The target is large ribosomal subunit protein uL30m from Penicillium subrubescens.

Target sequence: MSYFRVQLLRSAIGLPRRSTDVLKALGLKKRMGIVFHRVSPSVAGQIMKVKELVSVQEVDRALTQQEVRLERKPDPGYYVEKSGVAERAELSGQ

Starting antibody Fv, each chain numbered sequentially: VH: EVQLVESGGGLVQPDGSLRLSCAVSGYSNLSKALWNWIRQAPGKGLEWVASVFEPSTAFYNPSVKGRITISRDDSKNTFYLQMNSLRAEDTAVYYCARATLIRLSIVFDVWGQGTLVTVSS VL: DIQLTQSPSSLSASVGDRVTITCRASQSVLKGGSNRLNWYQQKPGKAPKLLIYAASSLQSGVPSRFSGSGSGTDFTLTISSLQPEDFATYYCQQNGDDPFTFGQGTKVEIK

Predicted structure:
């Protein structure tokens, strides 16, 4: 268990500075934006301050923003055809 | 008014075990703060021991990792310190404390009265 | 780990004196525009009590004779006119990096 995955669920517009300063320190800017932080008591303190505004998961690694974007894309509905090796891709689209 | 009350301290033999409890009153939701144990050996300064955030996330001072477990029970509004393989250097007053965030600084703003743990035969 | 070193380790002072205690951090505790350093007072047999947070902000209910200053690595707690109830041990504490650490303490005694 290595990282907090934190997603801003609600807009920060109109919130007091004590809340928006914490969201800025976490790196959360836009509604539904996602950031990763190493699990630590310092980060936990920041998360608890804005807990009603975010969702939090503990995950094994931090994803890049490109990897996060790829998670959100619907599966294209195609299977992988370019296999130079006898390795299976996730072909069923499940 | 938030109050923290430690219990479970006492005399224990080396290599023994002890469980401390911190009962929280005047505060109905443990998930809105970071809950801590801080200890003070006789005549010495303060040492942060452990924190718990959410029931599944705990943080430990490297000096005690592997021997000590912090946990909490939201239904009892209580959190705990399980200490195993106790040694003479673990002799201290153990305080429980609430931590909150103010101006991006984590502060221990409410403390219990402390409970003494003495490790000797 | 960030080590905090307080100076002096002890001092003797009279009621009415101005008292200055320093805390030096081995690494900066300034993160995101905030100095992650707090000051606590502890009387014998009692739990510590928060005085100053974020280097210079006074906790509610704490007398205005207490003040904090400094940034980065060098911090100061000042008691402008010492009162009888101020004879205690004072600790700085940082949360700029894990683990949380305290200074070794400064004991203020009656002269």
């Amino acid at each position: 268990m290595s990282y907090f995955r934190v997603q801003l669920l609600r807009s920060a517009i109109g919130l007091p500075r004590r809340s928006t300063d914490v969201l800025k320190a976490l790196g959360l800017k836009k509604r539904m934006g996602i950031v990763f932080h190493r699990v630590s008591p310092s980060v936990a303190g920041q998360i608890m301050k804005v807990k009603e505004l975010v969702s939090v998961q503990e995950v094994d690694r931090a994803l890049t923003q490109q990897e996060v974007r790829l998670e959100r894309k619907p599966d294209p509905g195609y299977y992988v055809e370019k296999s130079g090796v006898a390795e299976r891709a996730e072909l069923s689209g499940q | 008014e938030v109050q923290l009350v430690e219990s479970g301290g006492g005399l224990v033999q080396p290599d023994g075990s002890l469980r401390l409890s911190c009962a929280v009153s005047g505060y109905s939701n443990l998930s809105k703060a970071l809950w801590n144990w801080i200890r003070q050996a006789p005549g010495k300064g303060l040492e942060w021991v452990a924190s718990v955030f959410e029931p599944s996330t705990a943080f430990y001072n490297p000096s005690v990792k592997g021997r000590i477990t912090i946990s909490r029970d939201d239904s009892k509004n209580t959190f705990y310190l399980q200490m195993n393989s106790l040694r003479a250097e673990d002799t201290a007053v153990y305080y429980c404390a609430r931590a909150t965030l103010i101006r991006l600084s984590i502060v221990f703003d409410v403390w219990g009265q402390g409970t003494l743990v003495t490790v000797s035969s | 780990d960030i080590q905090l070193t307080q100076s002096p380790s002890s001092l003797s002072a009279s009621v009415g004196d101005r008292v200055t205690i320093t805390c030096r951090a081995s690494q900066s505790v300034l993160k995101g525009g905030s100095n992650r350093l707090n000051w606590y007072q502890q009387k014998p047999g009692k739990a510590p009590k928060l005085l100053i947070y974020a280097a210079s902000s006074l906790q509610s209910g704490v007398p205005s004779r207490f003040s904090g200053s400094g940034s980065g690595t060098d911090f100061t707690l000042t008691i402008s006119s010492l009162q009888p109830e101020d004879f205690a041990t004072y600790y700085c504490q940082q949360n700029g990096d894990d683990p949380f650490t305290f200074g070794q303490g400064t004991k203020v005694e009656i002269k």

All structures and binding outcomes here are computed predictions, not measurements.

Does light N95->S + light F100->Y damage binding? Both sit in CDR-L3, where light N95 grazes target S42 and light F100 rests against target P41.

Result: It does; predicted binding suffers, and the starting design stays. The serine still grazes target S42, while the tyrosine keeps the proline contact and adds a hydrogen bond to the target S42 backbone. Hydrogen bonds lost elsewhere, from the heavy S31 backbone to target K51 and from heavy T57 to target E58, may outweigh that gain.

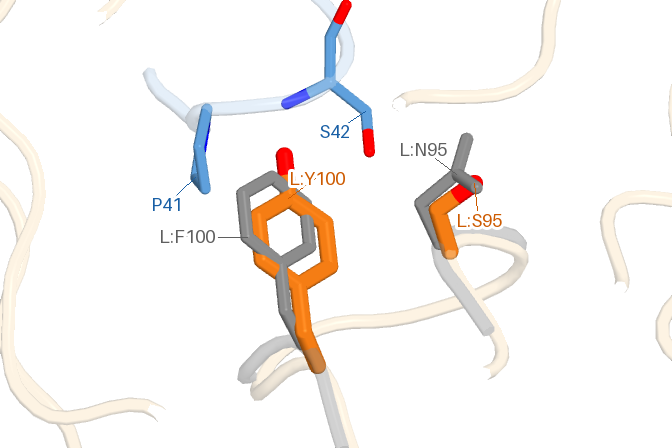
Light N95->S + light F100->Y beside target P41 and S42, with old side chains gray, new ones orange and target residues blue. Only one of the repeated predictions is pictured each time, with dashes for its possible hydrogen bonds; the text goes by what most predictions agree on, which may be fewer bonds.

Would heavy F53->L + heavy I106->Y leave binding unaffected? Heavy F53 in CDR-H2 covers target F4, A44, I47 and M48, and heavy I106 in CDR-H3 meets target S42.

Result: No, predicted binding drops sharply, and no reliable pose emerges. Leucine may be too small for that hydrophobic patch, or tyrosine too bulky near target S42.

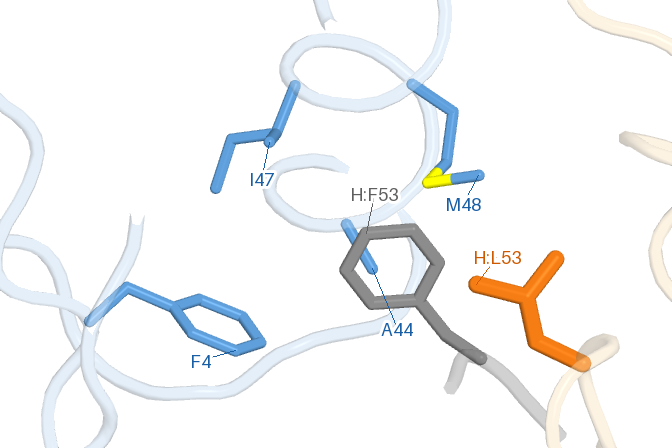
Heavy F53->L beside target F4, A44, I47 and M48.

If we introduce heavy P55->S + light F100->W, should we expect improvement? Heavy P55 in CDR-H2 has no steady target contact, while light F100 lies against target P41.

Result: Yes, improvement is expected, and this becomes the best design so far. The tryptophan retains target P41 and hydrogen-bonds to target S42, and heavy L34 gains contact with target A44. A broad ring carrying an NH donor plausibly suits this proline and serine pair, though heavy S55, still without steady contact, could help through loop shape.

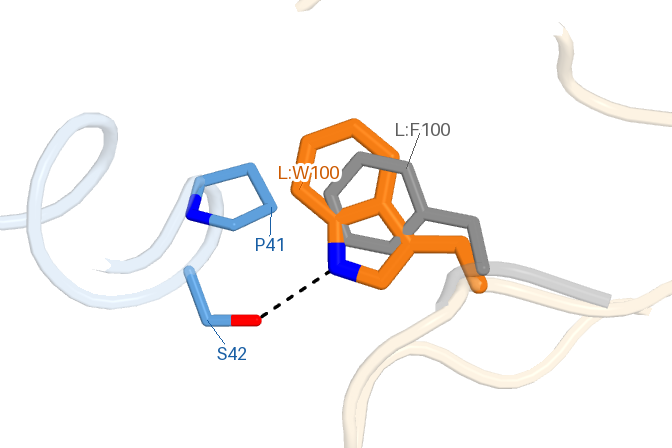
Light F100->W beside target P41 and S42.

Is binding harmed by heavy F59->Y + heavy L101->I? Heavy F59 in CDR-H2 lies across target V39, S40, P41 and A44. Heavy L101 in CDR-H3 nestles among target V22, G45, Q46 and K49, with a backbone hydrogen bond to that lysine.

Result: It is; modelled binding suffers badly, and the antibody cannot be placed with confidence. Either the added hydroxyl or isoleucine's branching near the backbone could disturb a close fit.

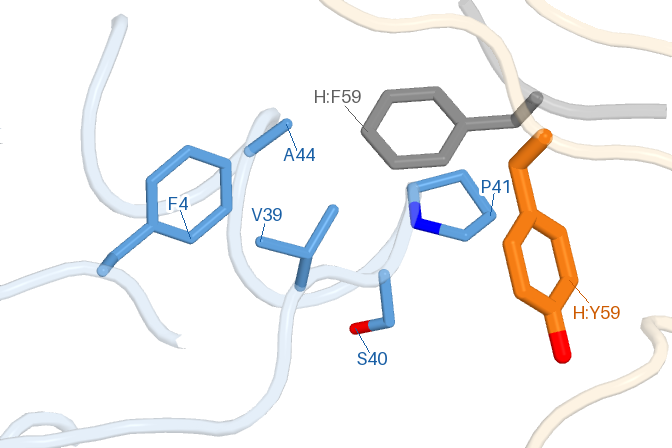
Heavy F59->Y beside target F4, V39, S40, P41 and A44.

Would binding stay the same with heavy L30->P + heavy L101->R? Heavy L30 in CDR-H1 makes no lasting target contact, whereas heavy L101 fills the site between target V22 and K49.

Result: No, computed binding falls steeply, leaving no dependable pose. Arginine would bring positive charge near target K49, and proline could distort CDR-H1, so either may be responsible.

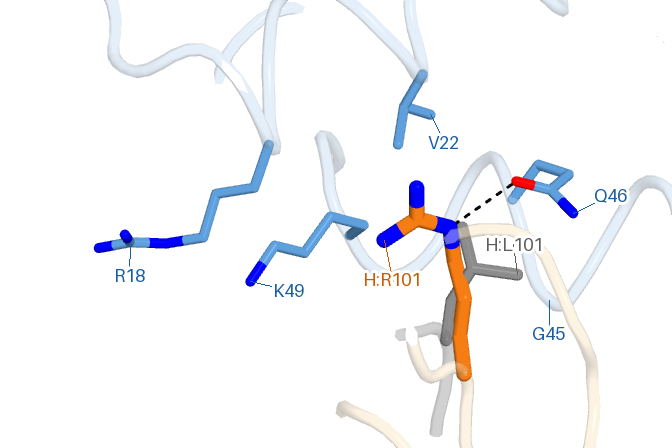
Heavy L101->R beside target R18, V22, G45, Q46 and K49.

Should heavy T57->I + heavy F59->L improve the binder? In CDR-H2, heavy T57 touches and hydrogen-bonds to target E58, and heavy F59 spans target V39, S40, P41 and A44.

Result: No, expect a decline. Isoleucine contacts target F4 and E58 but lacks the hydroxyl for the hydrogen bond, and leucine falls short of target A44. Heavy L104 also loses target A25. These losses apparently outweigh new light-chain contacts with target S40 and S42.

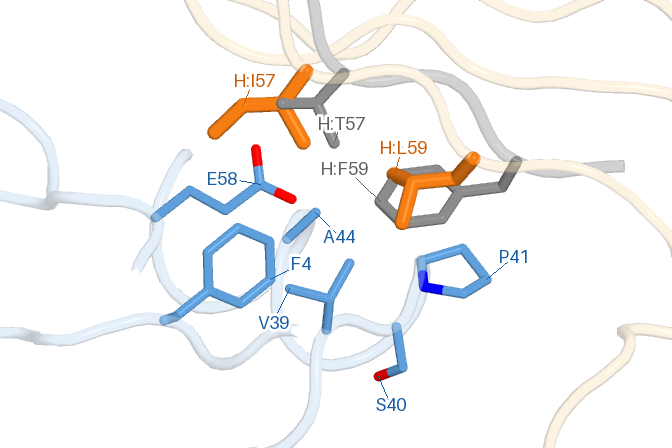
Heavy T57->I + heavy F59->L beside target F4, V39, S40, P41, A44 and E58.

Does light R36->K + light W100->D weaken binding? Light R36 in CDR-L1 brushes target Q46, and light W100 engages target P41 and S42.

Result: It does; predicted binding is far weaker. Lysine preserves the faint contact, but aspartate has no steady hold on the target. Heavy W48 in the framework loses target P41, and hydrogen bonds from light D98 and the heavy S31 backbone disappear. Removing the ring probably undoes the packing around the proline.

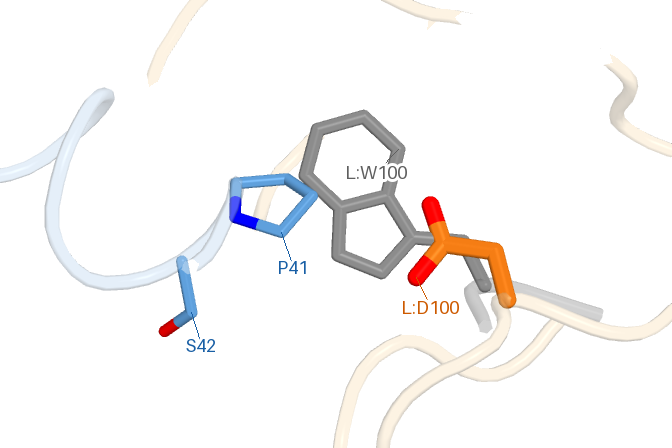
Light W100->D beside target P41 and S42.

Is it true that heavy T57->N + heavy L101->Y would make no difference? The threonine bonds to target E58, and the leucine sits against target V22, G45, Q46 and K49.

Result: No, modelled binding drops greatly, and the pose is uncertain. Tyrosine may overfill the leucine's site, while asparagine may not reproduce threonine's bonding geometry.

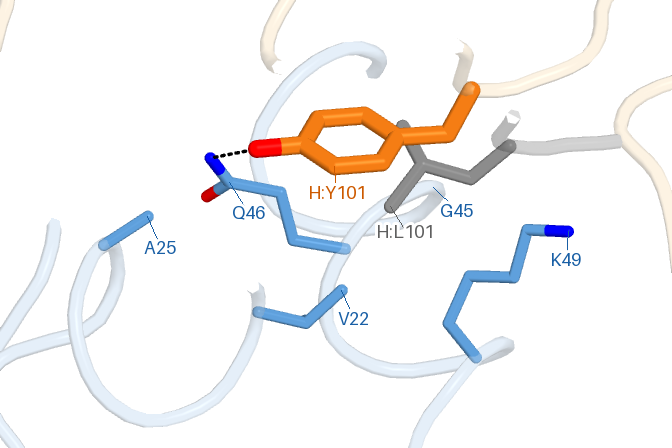
Heavy L101->Y beside target V22, A25, G45, Q46 and K49.

Can we expect a gain from heavy L34->I + heavy L101->I? Heavy L34 in CDR-H1 touches target A44, and heavy L101 reaches from target V22 to K49.

Result: No, expect no meaningful change, and neither mutation is kept. Heavy I34 meets target M48, while heavy I101 holds only target G45 and K49. Other contacts shift, with gains such as a heavy L104 backbone bond to target Q46 seemingly balancing losses. Since heavy I101 is tolerated here, heavy F59->Y becomes the likelier cause of their earlier joint decline, unless heavy I34 compensates.

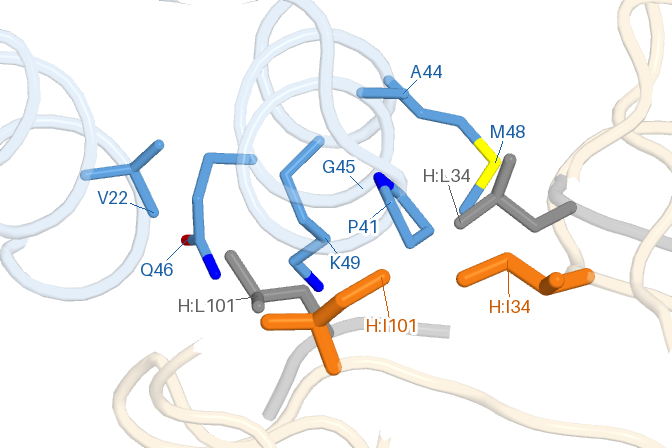
Heavy L34->I + heavy L101->I beside target V22, A44, G45, M48 and K49.

Does heavy S31->Y + light W100->Y impair binding? Heavy S31 in CDR-H1 hydrogen-bonds to target K51 through both backbone and side chain, and light W100 covers target P41 while bonding to target S42.

Result: It does; computed binding suffers severely. Heavy Y31 keeps only the backbone bond. Light Y100 touches target P41 and bonds to its backbone instead of target S42. Light N95 gains a backbone bond to that serine, but light D98 loses its bond there, and heavy W48 leaves the proline. Both variants with light Y100 decline, suggesting a poorer fit, though neither isolates it.

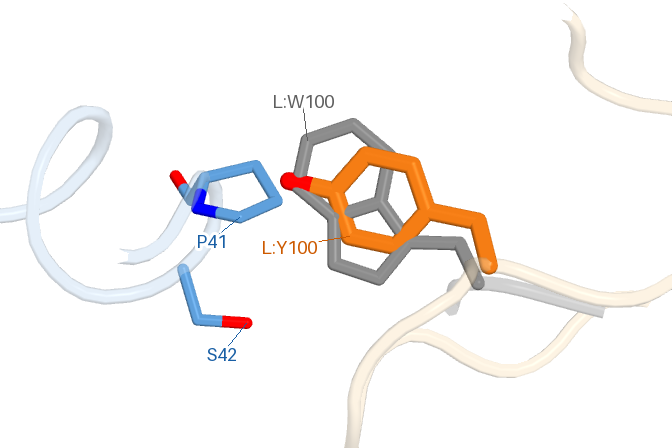
Light W100->Y beside target P41 and S42.

Would heavy S31->E + heavy E54->Q leave binding as it is? Both original residues hold target K51, the serine by hydrogen bonds and the CDR-H2 glutamate by a salt bridge.

Result: Yes, predicted binding is essentially unaffected, and the best design so far stands. Heavy E31 rests against target K51, while heavy Q54 only skims target K51 and V56. The original bonds may contribute little, or the relocated negative charge may compensate.

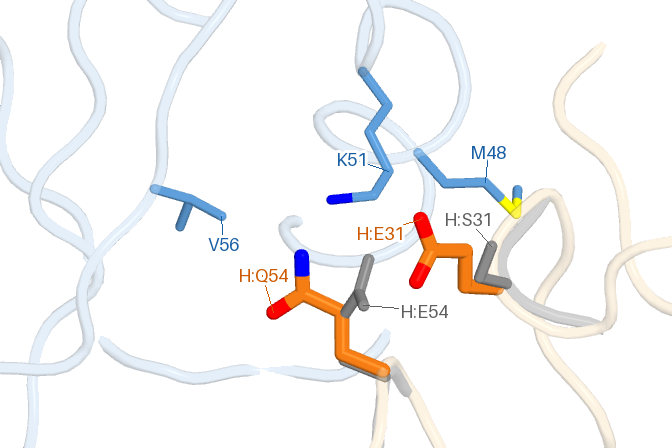
Heavy S31->E + heavy E54->Q beside target M48, K51 and V56.

If we make heavy F59->I + light D98->V, should the binder improve? Both original residues touch target P41, and light D98 in CDR-L3 also hydrogen-bonds to target S42.

Result: No, expect a large decline, with no trustworthy pose. Every variant replacing heavy F59 has fared worse, which suggests its plain aromatic ring matters, although losing the polar aspartate could also contribute.

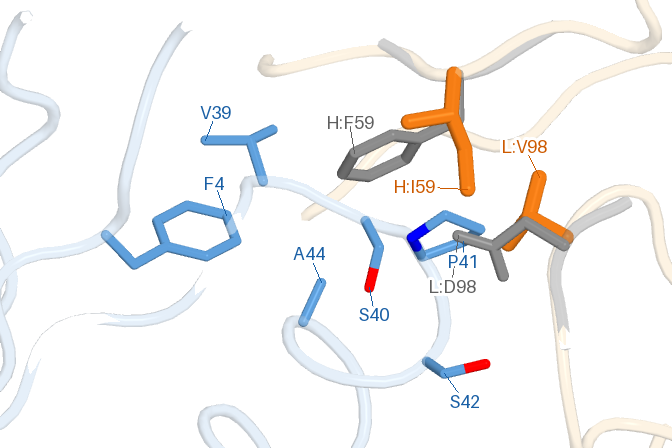
Heavy F59->I + light D98->V, laid onto the earlier design's pose, beside target F4, V39, S40, P41, S42 and A44.

Does binding suffer with heavy F53->D + heavy I106->V? Heavy F53 covers target F4, A44, I47 and M48, and heavy I106 now lies against target G45.

Result: It does; modelled binding is much poorer, and no convincing pose is found. Burying aspartate's charge against a hydrophobic patch is probably costlier than shortening isoleucine, but the two are not tested separately.

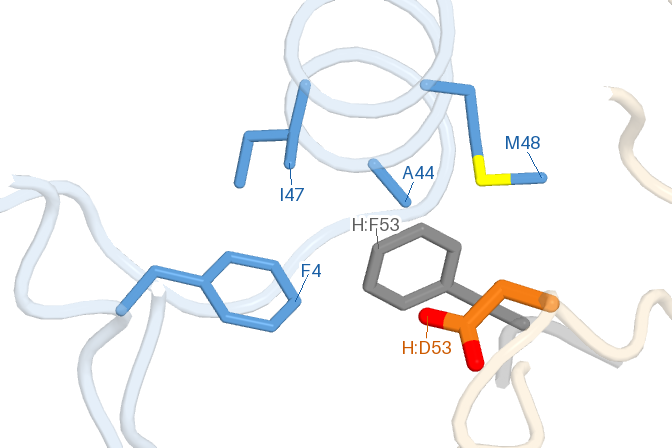
Heavy F53->D, laid onto the earlier design's pose, beside target F4, A44, I47 and M48.

Would binding be unchanged by heavy K32->G + light G96->L? Heavy K32 in CDR-H1 just reaches target M48, and light G96 in CDR-L3 has no stable contact.

Result: No, predicted binding rises, and both mutations carry forward. Heavy G32 brushes target M48 and K51. Light L96 and N95 form backbone hydrogen bonds to target S42, heavy I106 meets that serine, and heavy L34 regains target M48. The heavy S31 backbone bond and the light D98 bond to target S42 are lost. The pattern suggests better-seated loops more than direct gains from the new side chains.

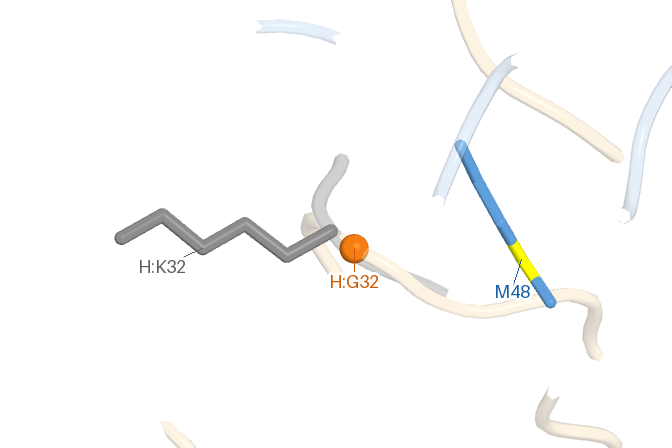
Heavy K32->G beside target M48.

Should we expect heavy V107->I + light G32->D to help? Neither heavy V107 in CDR-H3 nor light G32 in CDR-L1 touches the target consistently.

Result: Yes, improvement is expected, and both are kept. Light D32 now rests against target A25, while heavy I107 still lacks steady contact. The wider footprint may help, but this small addition does not clearly explain the gain.

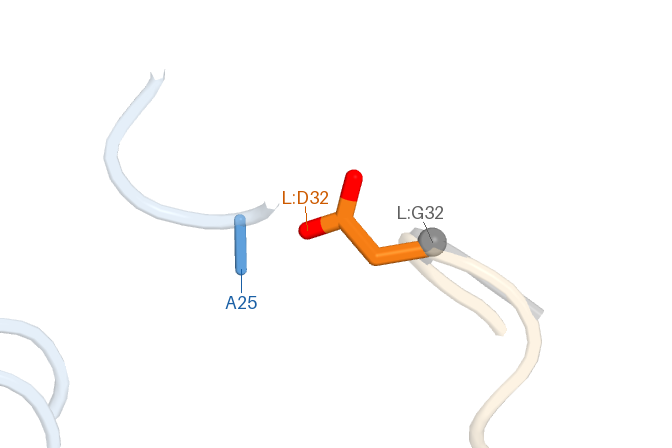
Light G32->D beside target A25.

The best design overall carries heavy K32->G + heavy P55->S + heavy V107->I + light G32->D + light G96->L + light F100->W. It is predicted to bind far better than the start, with a confidently modelled interface.

Final sequence: VH: EVQLVESGGGLVQPDGSLRLSCAVSGYSNLSGALWNWIRQAPGKGLEWVASVFESSTAFYNPSVKGRITISRDDSKNTFYLQMNSLRAEDTAVYYCARATLIRLSIIFDVWGQGTLVTVSS VL: DIQLTQSPSSLSASVGDRVTITCRASQSVLKDGSNRLNWYQQKPGKAPKLLIYAASSLQSGVPSRFSGSGSGTDFTLTISSLQPEDFATYYCQQNLDDPWTFGQGTKVEIK

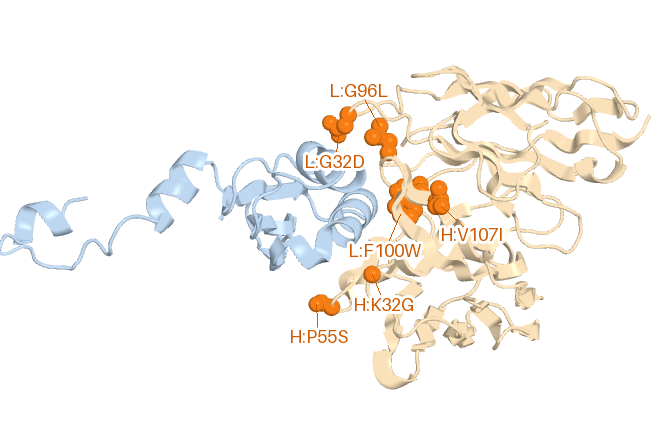
The whole final complex, with the target pale blue, the binder pale orange and side chains that differ from the start as orange spheres.

The predictions favor a hydrophobic core: phenylalanine at heavy 53 against target F4, A44, I47 and M48, and heavy F59, heavy W48 and light W100 around target P41. Beside it, they favor a medium aliphatic side chain at heavy 101 against target G45 and K49, with heavy L104 covering target V22 and A25.

Around that core, the favored design offers target S42 hydrogen bonds from light W100 and the CDR-L3 backbone, pairs light D97 and D98 with target R38 in salt bridges, and bonds heavy T57 to target E58. Heavy S31 and E54 hold target K51, where another polar arrangement is tolerated.

Because mutations come in pairs, individual preferences remain inferences. Still, the predictions argue against replacing either CDR-H2 phenylalanine, putting arginine or tyrosine at heavy 101, or putting aspartate or tyrosine at light 100. They favor keeping that core while varying nearby loop positions that have little target contact.